# Designing an antibody Fv against a Maricaulis DUF3168 protein

The target is a DUF3168 domain-containing protein from unclassified Maricaulis.

Target sequence (residues unprefixed): MSLPETHVREAITHMLEVSAEARSLFGSPLRLADAPGQRLAFPYLGWGRVQCRDRAAPDLDLIEVRQDLLVWDREDQIHQLTGQLRQILRRGTLPDLSPWVMMSLLPVFTDSFQTRRPQIRRGLIRFRALIASQEDIPT

Starting Fv (heavy chain H:, light chain L:, each numbered sequentially): VH: EVQLVESGGGLVQPGGSLRLSCAASGFNSNNYDFHWVRQAPGKGLEWLGEIYAKYKATDYADSVKGRFTISADTSKNTAYLQMNSLRAEDTAVYYCARSLPSDEALGLDYWGQGTLVTVSS VL: DIQMTQSPSSLSASVGDRVTITCRASQDISKLLAWYQQKPGKAPKLLIYSASSLQSGVPSRFSGSGSGTDFTLTISSLQPEDFATYYCQQHFDFSYTFGQGTKVEIK

This is the structural model for those sequences.
């Protein structure tokens, strides 16, 4: 049984993998780091902070997941890359990935900042997701 | 114009119950989070909980979890706060406020005028 | 929960003064901080969102700065209508915590 946060990461990954824009920016297969501190060719993506909370609803057991997606680059385009990612994921179709249903996925916050290495920039997009198990969804 | 109007406040004995309403106008409540915030006399602001009206998904501060319930009726463009097992320390002005679910950074952009709840013997 | 500590708790100032209020978070909250103004008997009003962005209709004498843990609200030239209590609030996690408030009074 996958964890709620794993489902959100899989959904975001799928939305990027089917996007020609994302493949143009981050490669095919996507340059997505699997572990903290893993480095790939620039620009690349990584996972940041994740927060989960149960959200009670009358007819559904909902889970809210706030997942950060990080983007790393050596060039002056970090704001543009972060903005392009936000738009790709805003426009994308939410996948149905068993055993969870993605009720919503919203890019809710964007930031960028210089790292300790002055030539390396980090972008951040936070997503707010609401998910439920498929058994809880009315047919 | 955007408005939020709270109602339902009043005097109640300890252990009692009270239901507050937050009537929204000038926007579709279905597209917003609603927050309840209270302020005891002479004190600061305390966040109590929220509802994402579209999914009726709720969350609560630990101080009120189990005693307070937030709900919404999007057909009436109204959010509610059901308060049970009231205590003297629940005496406060109760505000509702809204936020946009798609932008965490925007804060609580509109607030109602507040409704006073007094819990006293 | 993320704790938000405001300084000072109160201050006295004259019309025309530059006023600075600080807010410190117990952990990094990025720029997910709002400032509110509350006048006696009135509801809070949003002044600043995203740490530094001015809400529509708010006079330009108000400004906000900071990121991470340390944030500042500045009133460049205090006006009679600015005597109020000011609150910060974090929106970084699910606790949505307010600071304890800073009361700005007439000297």
């Amino acid at each position: 049984m996958s964890l709620p946060e794993t489902h959100v990461r899989e959904a975001i990954t799928h939305m990027l993998e089917v996007s020609a824009e994302a493949r143009s920016l981050f490669g095919s297969p996507l340059r997505l780091a699997d572990a903290p501190g893993q480095r790939l060719a620039f620009p690349y993506l990584g996972w940041g902070r994740v927060q989960c909370r149960d959200r009670a609803a009358p007819d559904l057991d909902l889970i809210e997941v706030r997942q950060d997606l990080l983007v790393w680059d050596r060039e002056d385009q970090i704001h543009q890359l972060t903005g392009q990612l936000r738009q790709i994921l805003r426009r994308g179709t939410l996948p149905d990935l068993s055993p969870w249903v993605m009720m919503s996925l919203l890019p809710v916050f964007t930031d960028s900042f210089q790292t300790r290495r002055p030539q390396i920039r980090r972008g951040l997009i936070r997503f707010r997701a609401l998910i439920a198990s498929q058994e809880d969804i009315p047919t | 114009e955007v408005q939020l109007v709270e109602s339902g406040g009043g005097l109640v004995q300890p252990g009692g119950s009270l239901r507050l309403s937050c009537a929204a106008s000038g926007f579709n409540s279905n597209n917003y989070d609603f927050h309840w915030v209270r302020q005891a006399p002479g004190k600061g602001l305390e966040w109590l909980g929220e509802i994402y009206a579209k999914y009726k998904a709720t969350d609560y501060a630990d101080s009120v979890k189990g005693r307070f319930t937030i709900s919404a009726d999007t057909s009436k463009n109204t959010a509610y706060l059901q308060m049970n097992s009231l205590r003297a320390e629940d005496t406060a002005v109760y505000y509702c406020a809204r936020s946009l679910p798609s932008d965490e950074a925007l804060g609580l952009d509109y607030w109602g005028q507040g409704t006073l709840v007094t819990v006293s013997s | 929960d993320i704790q938000m500590t405001q300084s000072p708790s109160s201050l006295s100032a004259s019309v025309g003064d530059r006023v600075t209020i600080t807010c410190r978070a117990s952990q990094d909250i990025s720029k997910l901080l709002a400032w509110y103004q509350q006048k006696p008997g009135k509801a809070p009003k949003l002044l600043i969102y995203s740490a530094s962005s001015l809400q529509s209709g708010v006079p330009s004498r108000f400004s906000g700065s900071g990121s991470g843990t340390d944030f500042t609200l500045t009133i460049s030239s205090l006006q009679p209508e600015d005597f109020a209590t000011y609150y910060c609030q974090q929106h970084f996690d699910f606790s949505y915590t307010f600071g304890q408030g800073t009361k700005v009074e007439i000297k």

All structures and binding effects here are model predictions, so experiments might show something different.

## H:D33Y/H:Y55F/L:S30T

Problem: How does this variant compare with the starting design?

Solution: It is predicted to be neutral, so the start stays. H:Tyr33 replaces a salt bridge to Arg128 with packing and a hydrogen bond, while H:Glu50 picks up the charge pairing, perhaps compensating. H:Phe55 and L:Thr30 lose hydrogen bonds but still lie against Met103 and Phe109, respectively.

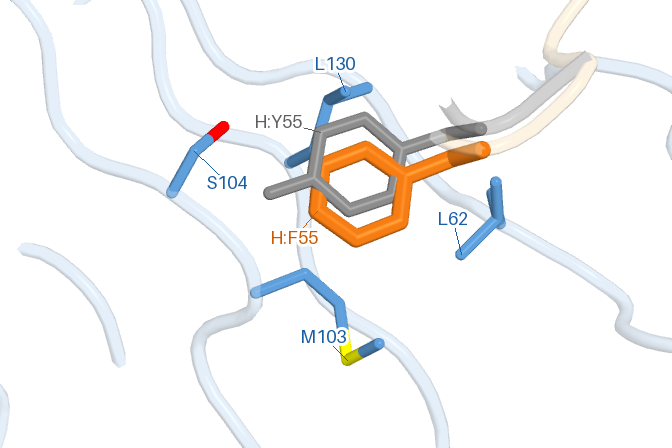
H:Y55F near Met103 and Leu130, with the old side chain gray, the new one orange and target residues blue. Only one of the repeated predictions is pictured each time, with dashes for its possible hydrogen bonds; the text goes by what most predictions agree on, which may be fewer bonds.

## H:L106I/L:S30Y

Problem: What happens with an isomer in CDR-H3 and an aromatic ring in CDR-L1?

Solution: The variant scores far above the start and becomes the best design so far. L:Ser30 touched Phe109 and hydrogen-bonded to Asp111. L:Tyr30 spans Phe109, Leu124 and Asp68, hydrogen-bonding to the last. Neither side chain at H:106 makes steady contact, so the tyrosine is the likelier cause, though it is not tested alone.

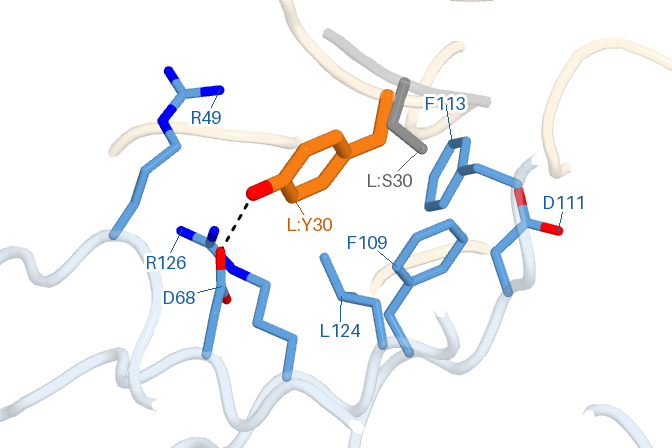
L:S30Y near Asp68, Phe109 and Leu124.

## H:Y55G/H:P101I/H:D103N

Problem: What do these heavy-chain swaps do?

Solution: They are computed to be highly unfavorable and are dropped. No reliable binding arrangement emerges, so the new contacts are unknown. Removing the H:Tyr55 ring from Met103 and Leu130 could matter, as could disturbing CDR-H3, where the H:Pro101 backbone bonded to Arg128.

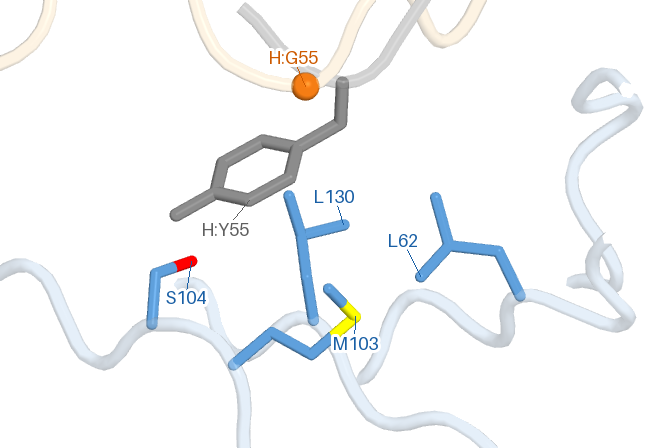
H:Y55G near Met103 and Leu130.

## H:Y55F/H:K56G

Problem: How does the design respond to trimming these CDR-H2 side chains?

Solution: The prediction is essentially unchanged, and neither swap is kept. H:Phe55 loses the hydrogen bond to the Met103 backbone but preserves the ring's packing. H:Gly56 only grazes Pro58, where lysine rested. Both the hydroxyl and the lysine seem dispensable in this setting.

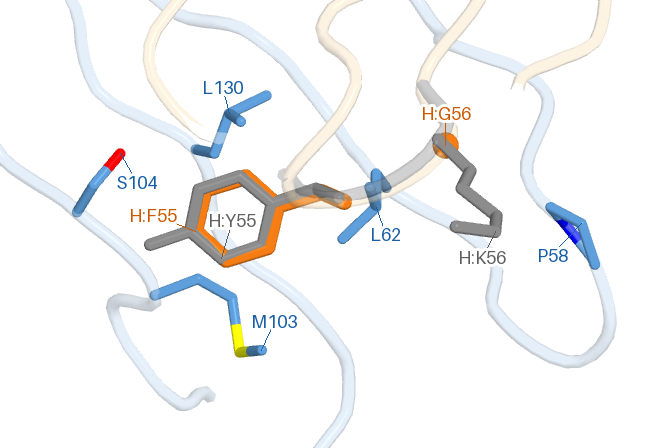
H:Y55F/H:K56G near Pro58, Met103 and Leu130.

## H:P101L/H:A105G

Problem: What follows from these swaps within CDR-H3?

Solution: The variant comes out ahead in the prediction, and both carry forward. H:Leu101 trades proline's backbone bond to Arg128 for hydrophobic contact with the target's Leu106. H:Gly105 has no steady partner, but H:Asp103 now settles against Pro107 and Val108. Added flexibility may let the loop fit this strand better.

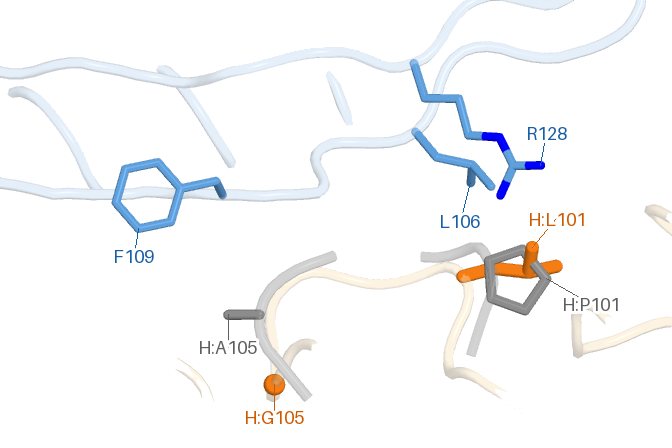
H:P101L/H:A105G near the target's Leu106, Phe109 and Arg128.

## H:T58S/H:D103G/L:F94W

Problem: How do two smaller side chains and a larger ring fare?

Solution: The variant scores level with the best design so far and is set aside. L:Trp94 covers the same patch as phenylalanine and adds a hydrogen bond to Glu64. H:Gly103 loses the Arg86 salt bridge, and H:Ser58 loses its bond to Arg55. Gains and losses may cancel.

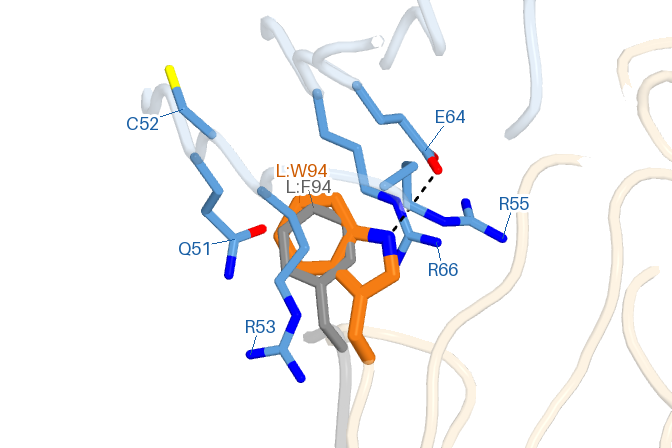
L:F94W near Gln51, Arg53, Glu64 and Arg66.

## H:Y52N/H:L101V/L:Y30S

Problem: What is the effect of shrinking these three residues?

Solution: It is predicted to be deleterious, so nothing is kept. H:Asn52 leaves Arg128 and Leu130, H:Val101 hardly reaches the target's Leu106, and L:Ser30 regains Asp111 but gives up Asp68 and Leu124. Each swap sheds packing, so any could contribute.

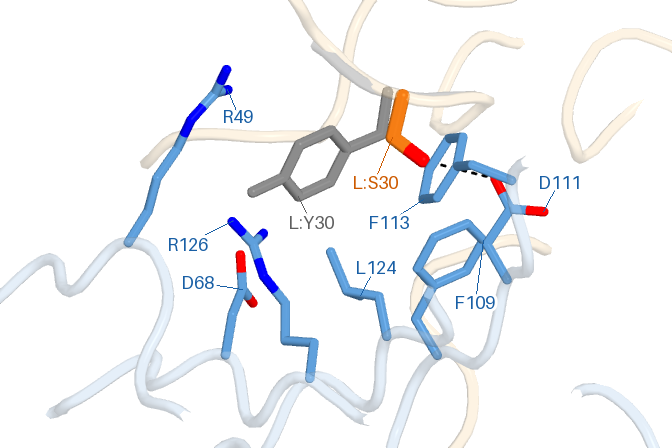
L:Y30S near Asp68, Phe109, Asp111 and Leu124.

## H:T58R/L:Y30V

Problem: How does arginine in CDR-H2 combine with valine in CDR-L1?

Solution: This variant falls behind in the prediction and is discarded. L:Val30 keeps Phe109 but no longer reaches Asp68 or Leu124. H:Arg58 loses the backbone bond to Arg55, and its positive charge may be a poor match for this arginine-rich area.

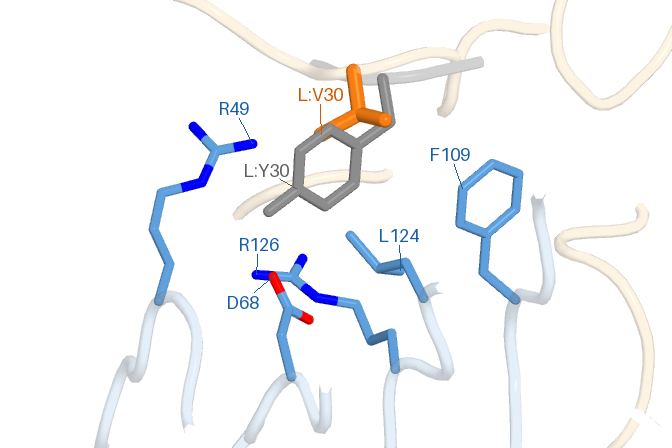
L:Y30V near Asp68, Phe109 and Leu124.

## H:L101G/L:F92M/L:F94H

Problem: What happens when a leucine and both CDR-L3 phenylalanines are replaced?

Solution: The variant scores far below the best design so far, which stands. L:Phe94 covered Gln51, Cys52, Arg53, Glu64 and Arg66, whereas the smaller, more polar histidine holds only Arg53. L:Met92 keeps its packing but loses a backbone bond to Arg66, and H:Gly101 leaves the target's Leu106. Reduced coverage is a plausible cause.

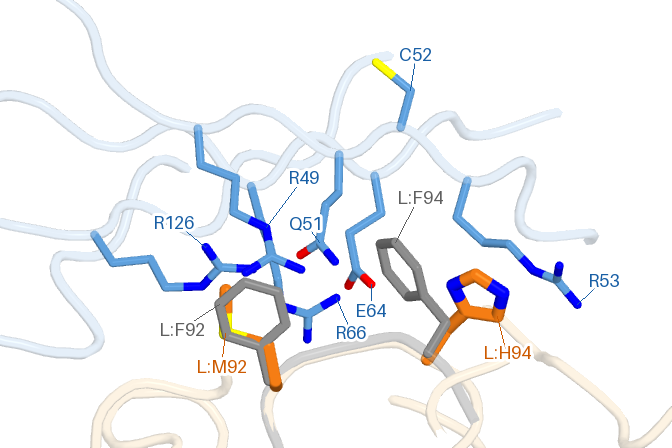
L:F92M/L:F94H near Arg49, Arg53, Arg66 and Arg126.

## L:Y30T/L:L32V/L:F94Y

Problem: Where do these light-chain swaps leave the design?

Solution: They leave it far behind in the prediction and are not adopted. L:Thr30 merely brushes Phe109, giving up tyrosine's broad contact. L:Val32 still meets Phe109, and L:Tyr94 loses Gln51 but bonds to the Glu64 backbone. Position L:30 is the main suspect, although CDR-H3 also loses contacts.

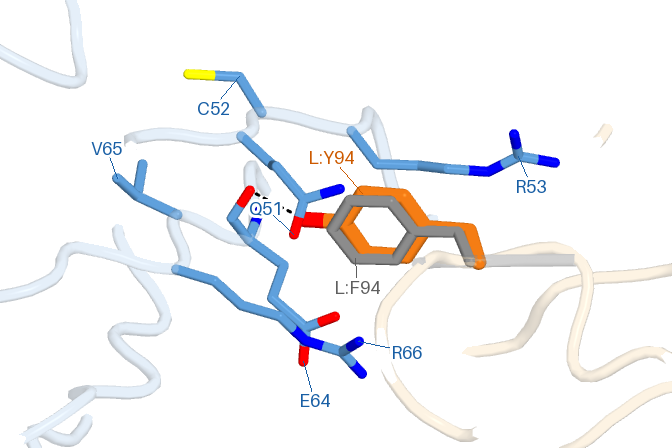
L:F94Y near Gln51, Arg53, Glu64 and Arg66.

## H:S102P/H:D103R/L:Y30I

Problem: What comes of a proline, a charge reversal and an isoleucine together?

Solution: The combination is predicted to be beneficial and becomes the best design so far. H:Pro102 rests on the target's Leu106. H:Arg103 loses aspartate's contacts, but H:Glu104 takes over Arg86 and Pro107, suggesting that the loop shifts. L:Ile30 exchanges Asp68 and Leu124 for Arg49 while keeping Phe109. No single swap can take the credit.

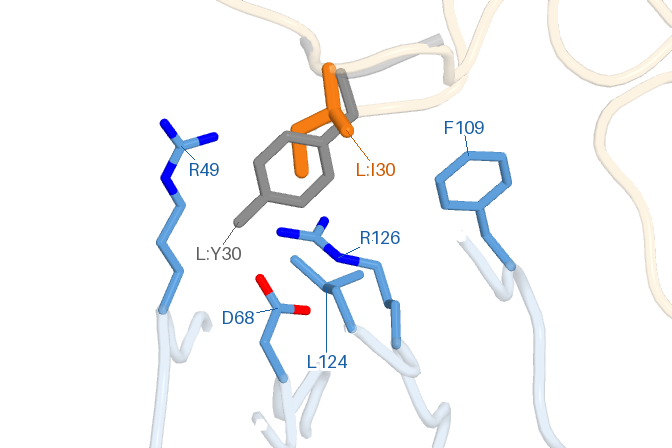
L:Y30I near Arg49, Asp68 and Phe109.

## H:Y55F/H:K56R

Problem: What do these conservative CDR-H2 swaps do?

Solution: They are computed to be unfavorable and are dropped. H:Phe55 keeps Met103 and trades Leu62 for Leu130. H:Arg56 stays on Pro58 and adds a salt bridge to the target's Asp59. These local changes do not explain the decline, though CDR-H3 loses some packing on Pro107 and Val108.

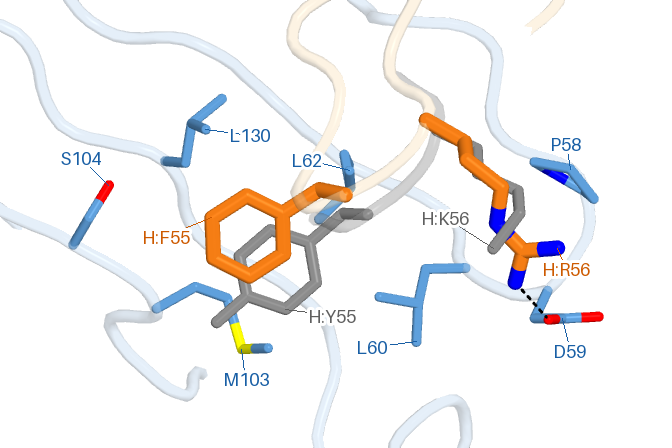
H:Y55F/H:K56R near the target's Pro58, Asp59 and Met103.

## H:I106G/L:I30S

Problem: How does exchanging two isoleucines for small residues turn out?

Solution: The variant is predicted to be strongly deleterious, so both isoleucines stay. H:Ile106 had come to rest on Val108, a contact glycine loses. L:Ser30 scarcely reaches Arg49 or Phe109. Both swaps remove nonpolar bulk from the same target strand, which probably explains the drop.

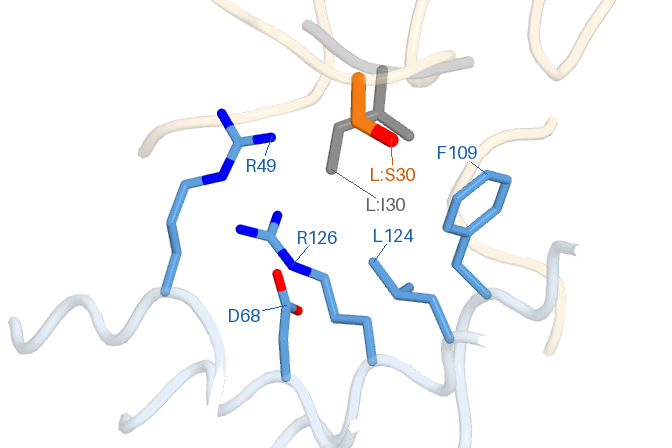
L:I30S near Arg49 and Phe109.

## H:D33L/H:Y52Q/L:S50G

Problem: What is the result of these swaps across three loops?

Solution: The variant scores far lower and is discarded. H:Leu33 cannot form aspartate's salt bridge to Arg128. H:Gln52 hydrogen-bonds to that arginine but leaves Leu130, and L:Gly50 loses Phe109. The new bond apparently cannot offset the lost charge pairing and packing.

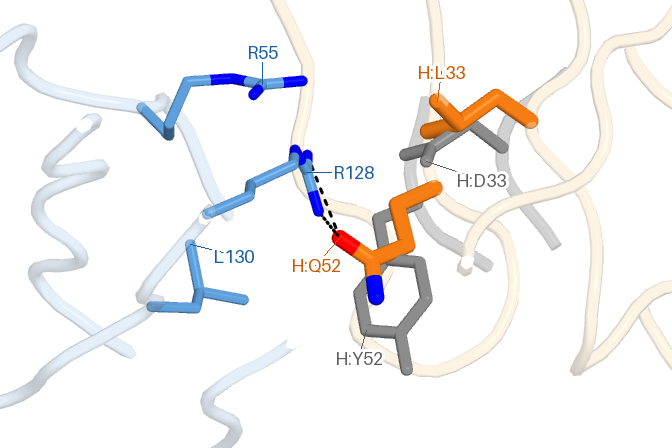
H:D33L/H:Y52Q near Arg128 and Leu130.

## H:P102N/L:K31R

Problem: How do asparagine in CDR-H3 and arginine in CDR-L1 fare?

Solution: They come out behind in the prediction, and neither is kept. L:Arg31 preserves lysine's Phe109 contact and Asp111 salt bridge. Polar H:Asn102 only skims the target's Leu106, and neighboring residues lose packing on Val108. Proline may have been holding the loop in a useful shape.

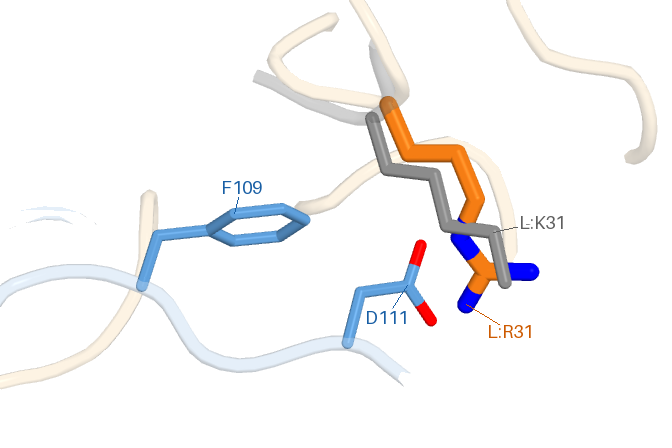
L:K31R near Phe109 and Asp111.

## H:D59S/H:L101R/L:I30F

Problem: What happens with an acid removed, a base added and a ring at L:30?

Solution: The variant is computed to be very unfavorable and is dropped. H:Ser59 loses the Arg53 salt bridge, and H:Arg101 gives up leucine's contact with Val108. L:Phe30 moves from Arg49 and Phe109 to Phe113 and Leu124. The added net positive charge may also oppose the target's arginines.

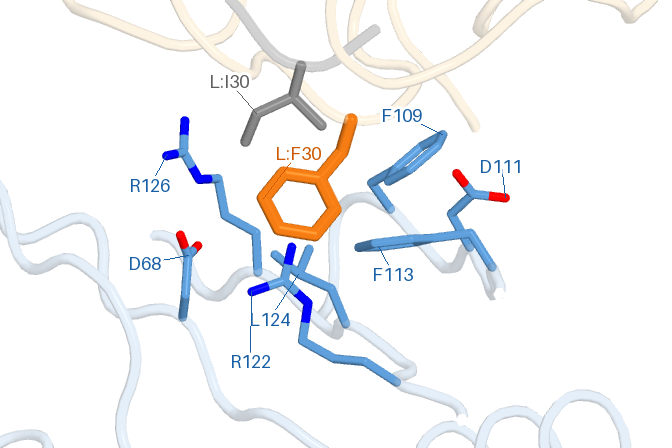
L:I30F near Phe109, Phe113 and Leu124.

## H:L101A/L:F92R

Problem: What do alanine in CDR-H3 and arginine in CDR-L3 bring?

Solution: The prediction places the variant far behind, with no dependable bound structure, and it is not kept. L:Phe92 lay against Arg49 and Arg126, where another arginine would probably be repelled. H:Ala101 also lacks leucine's reach toward Val108.

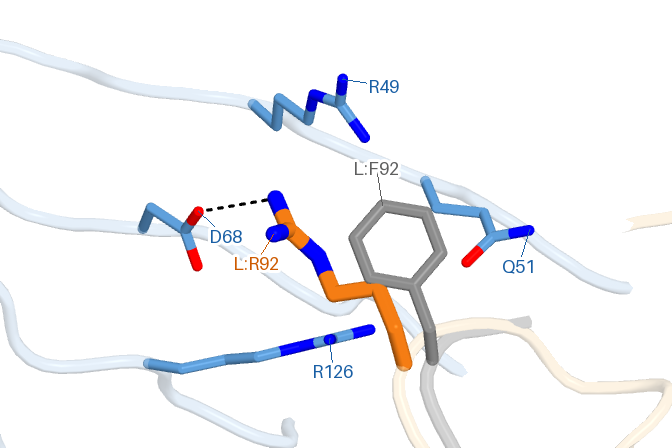
L:F92R near Arg49 and Arg126.

## What the predictions favor

The overall best design carries H:P101L/H:S102P/H:D103R/H:A105G/H:L106I/L:S30I. It scores far above the start, with a confidently predicted interface.

Final sequence: VH: EVQLVESGGGLVQPGGSLRLSCAASGFNSNNYDFHWVRQAPGKGLEWLGEIYAKYKATDYADSVKGRFTISADTSKNTAYLQMNSLRAEDTAVYYCARSLLPREGIGLDYWGQGTLVTVSS VL: DIQMTQSPSSLSASVGDRVTITCRASQDIIKLLAWYQQKPGKAPKLLIYSASSLQSGVPSRFSGSGSGTDFTLTISSLQPEDFATYYCQQHFDFSYTFGQGTKVEIK

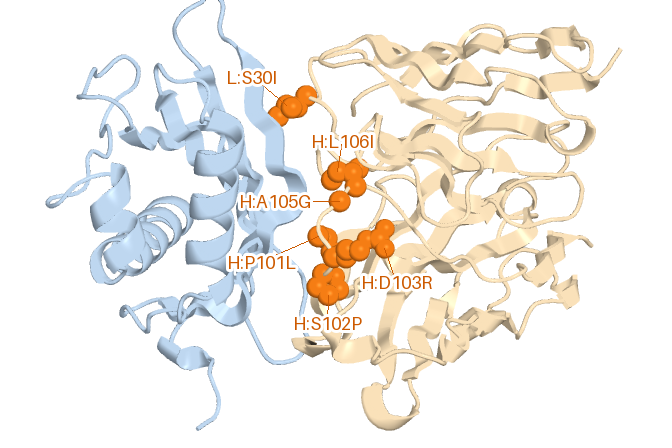
The final complex, with the target pale blue, the binder pale orange and side chains that differ from the start as orange spheres.

The predictions favor nonpolar cover along the target strand from Leu106 to Phe109, supplied by H:Leu101, H:Pro102, H:Ile106 and L:Leu32. At L:30, isoleucine or tyrosine against Phe109 features in the improved designs.

Aromatic rings appear to suit the flanking surfaces: H:Tyr52 on Leu130, H:Tyr55 on Met103, L:Phe92 against Arg49 and Arg126, and phenylalanine or tryptophan at L:94 over Arg53, Glu64 and Arg66.

Charges are best matched. H:Asp33 pairs with Arg128, H:Glu50 with Arg55, H:Asp59 with Arg53, H:Glu104 with Arg86, L:Asp28 with Arg49 and L:Lys31 with Asp111.

The predictions argue against shrinking the hydrophobic anchors, placing arginine at H:58, H:101 or L:92, and trading packing for a hydrogen bond. Because every variant combines swaps, these preferences for individual positions remain inferences.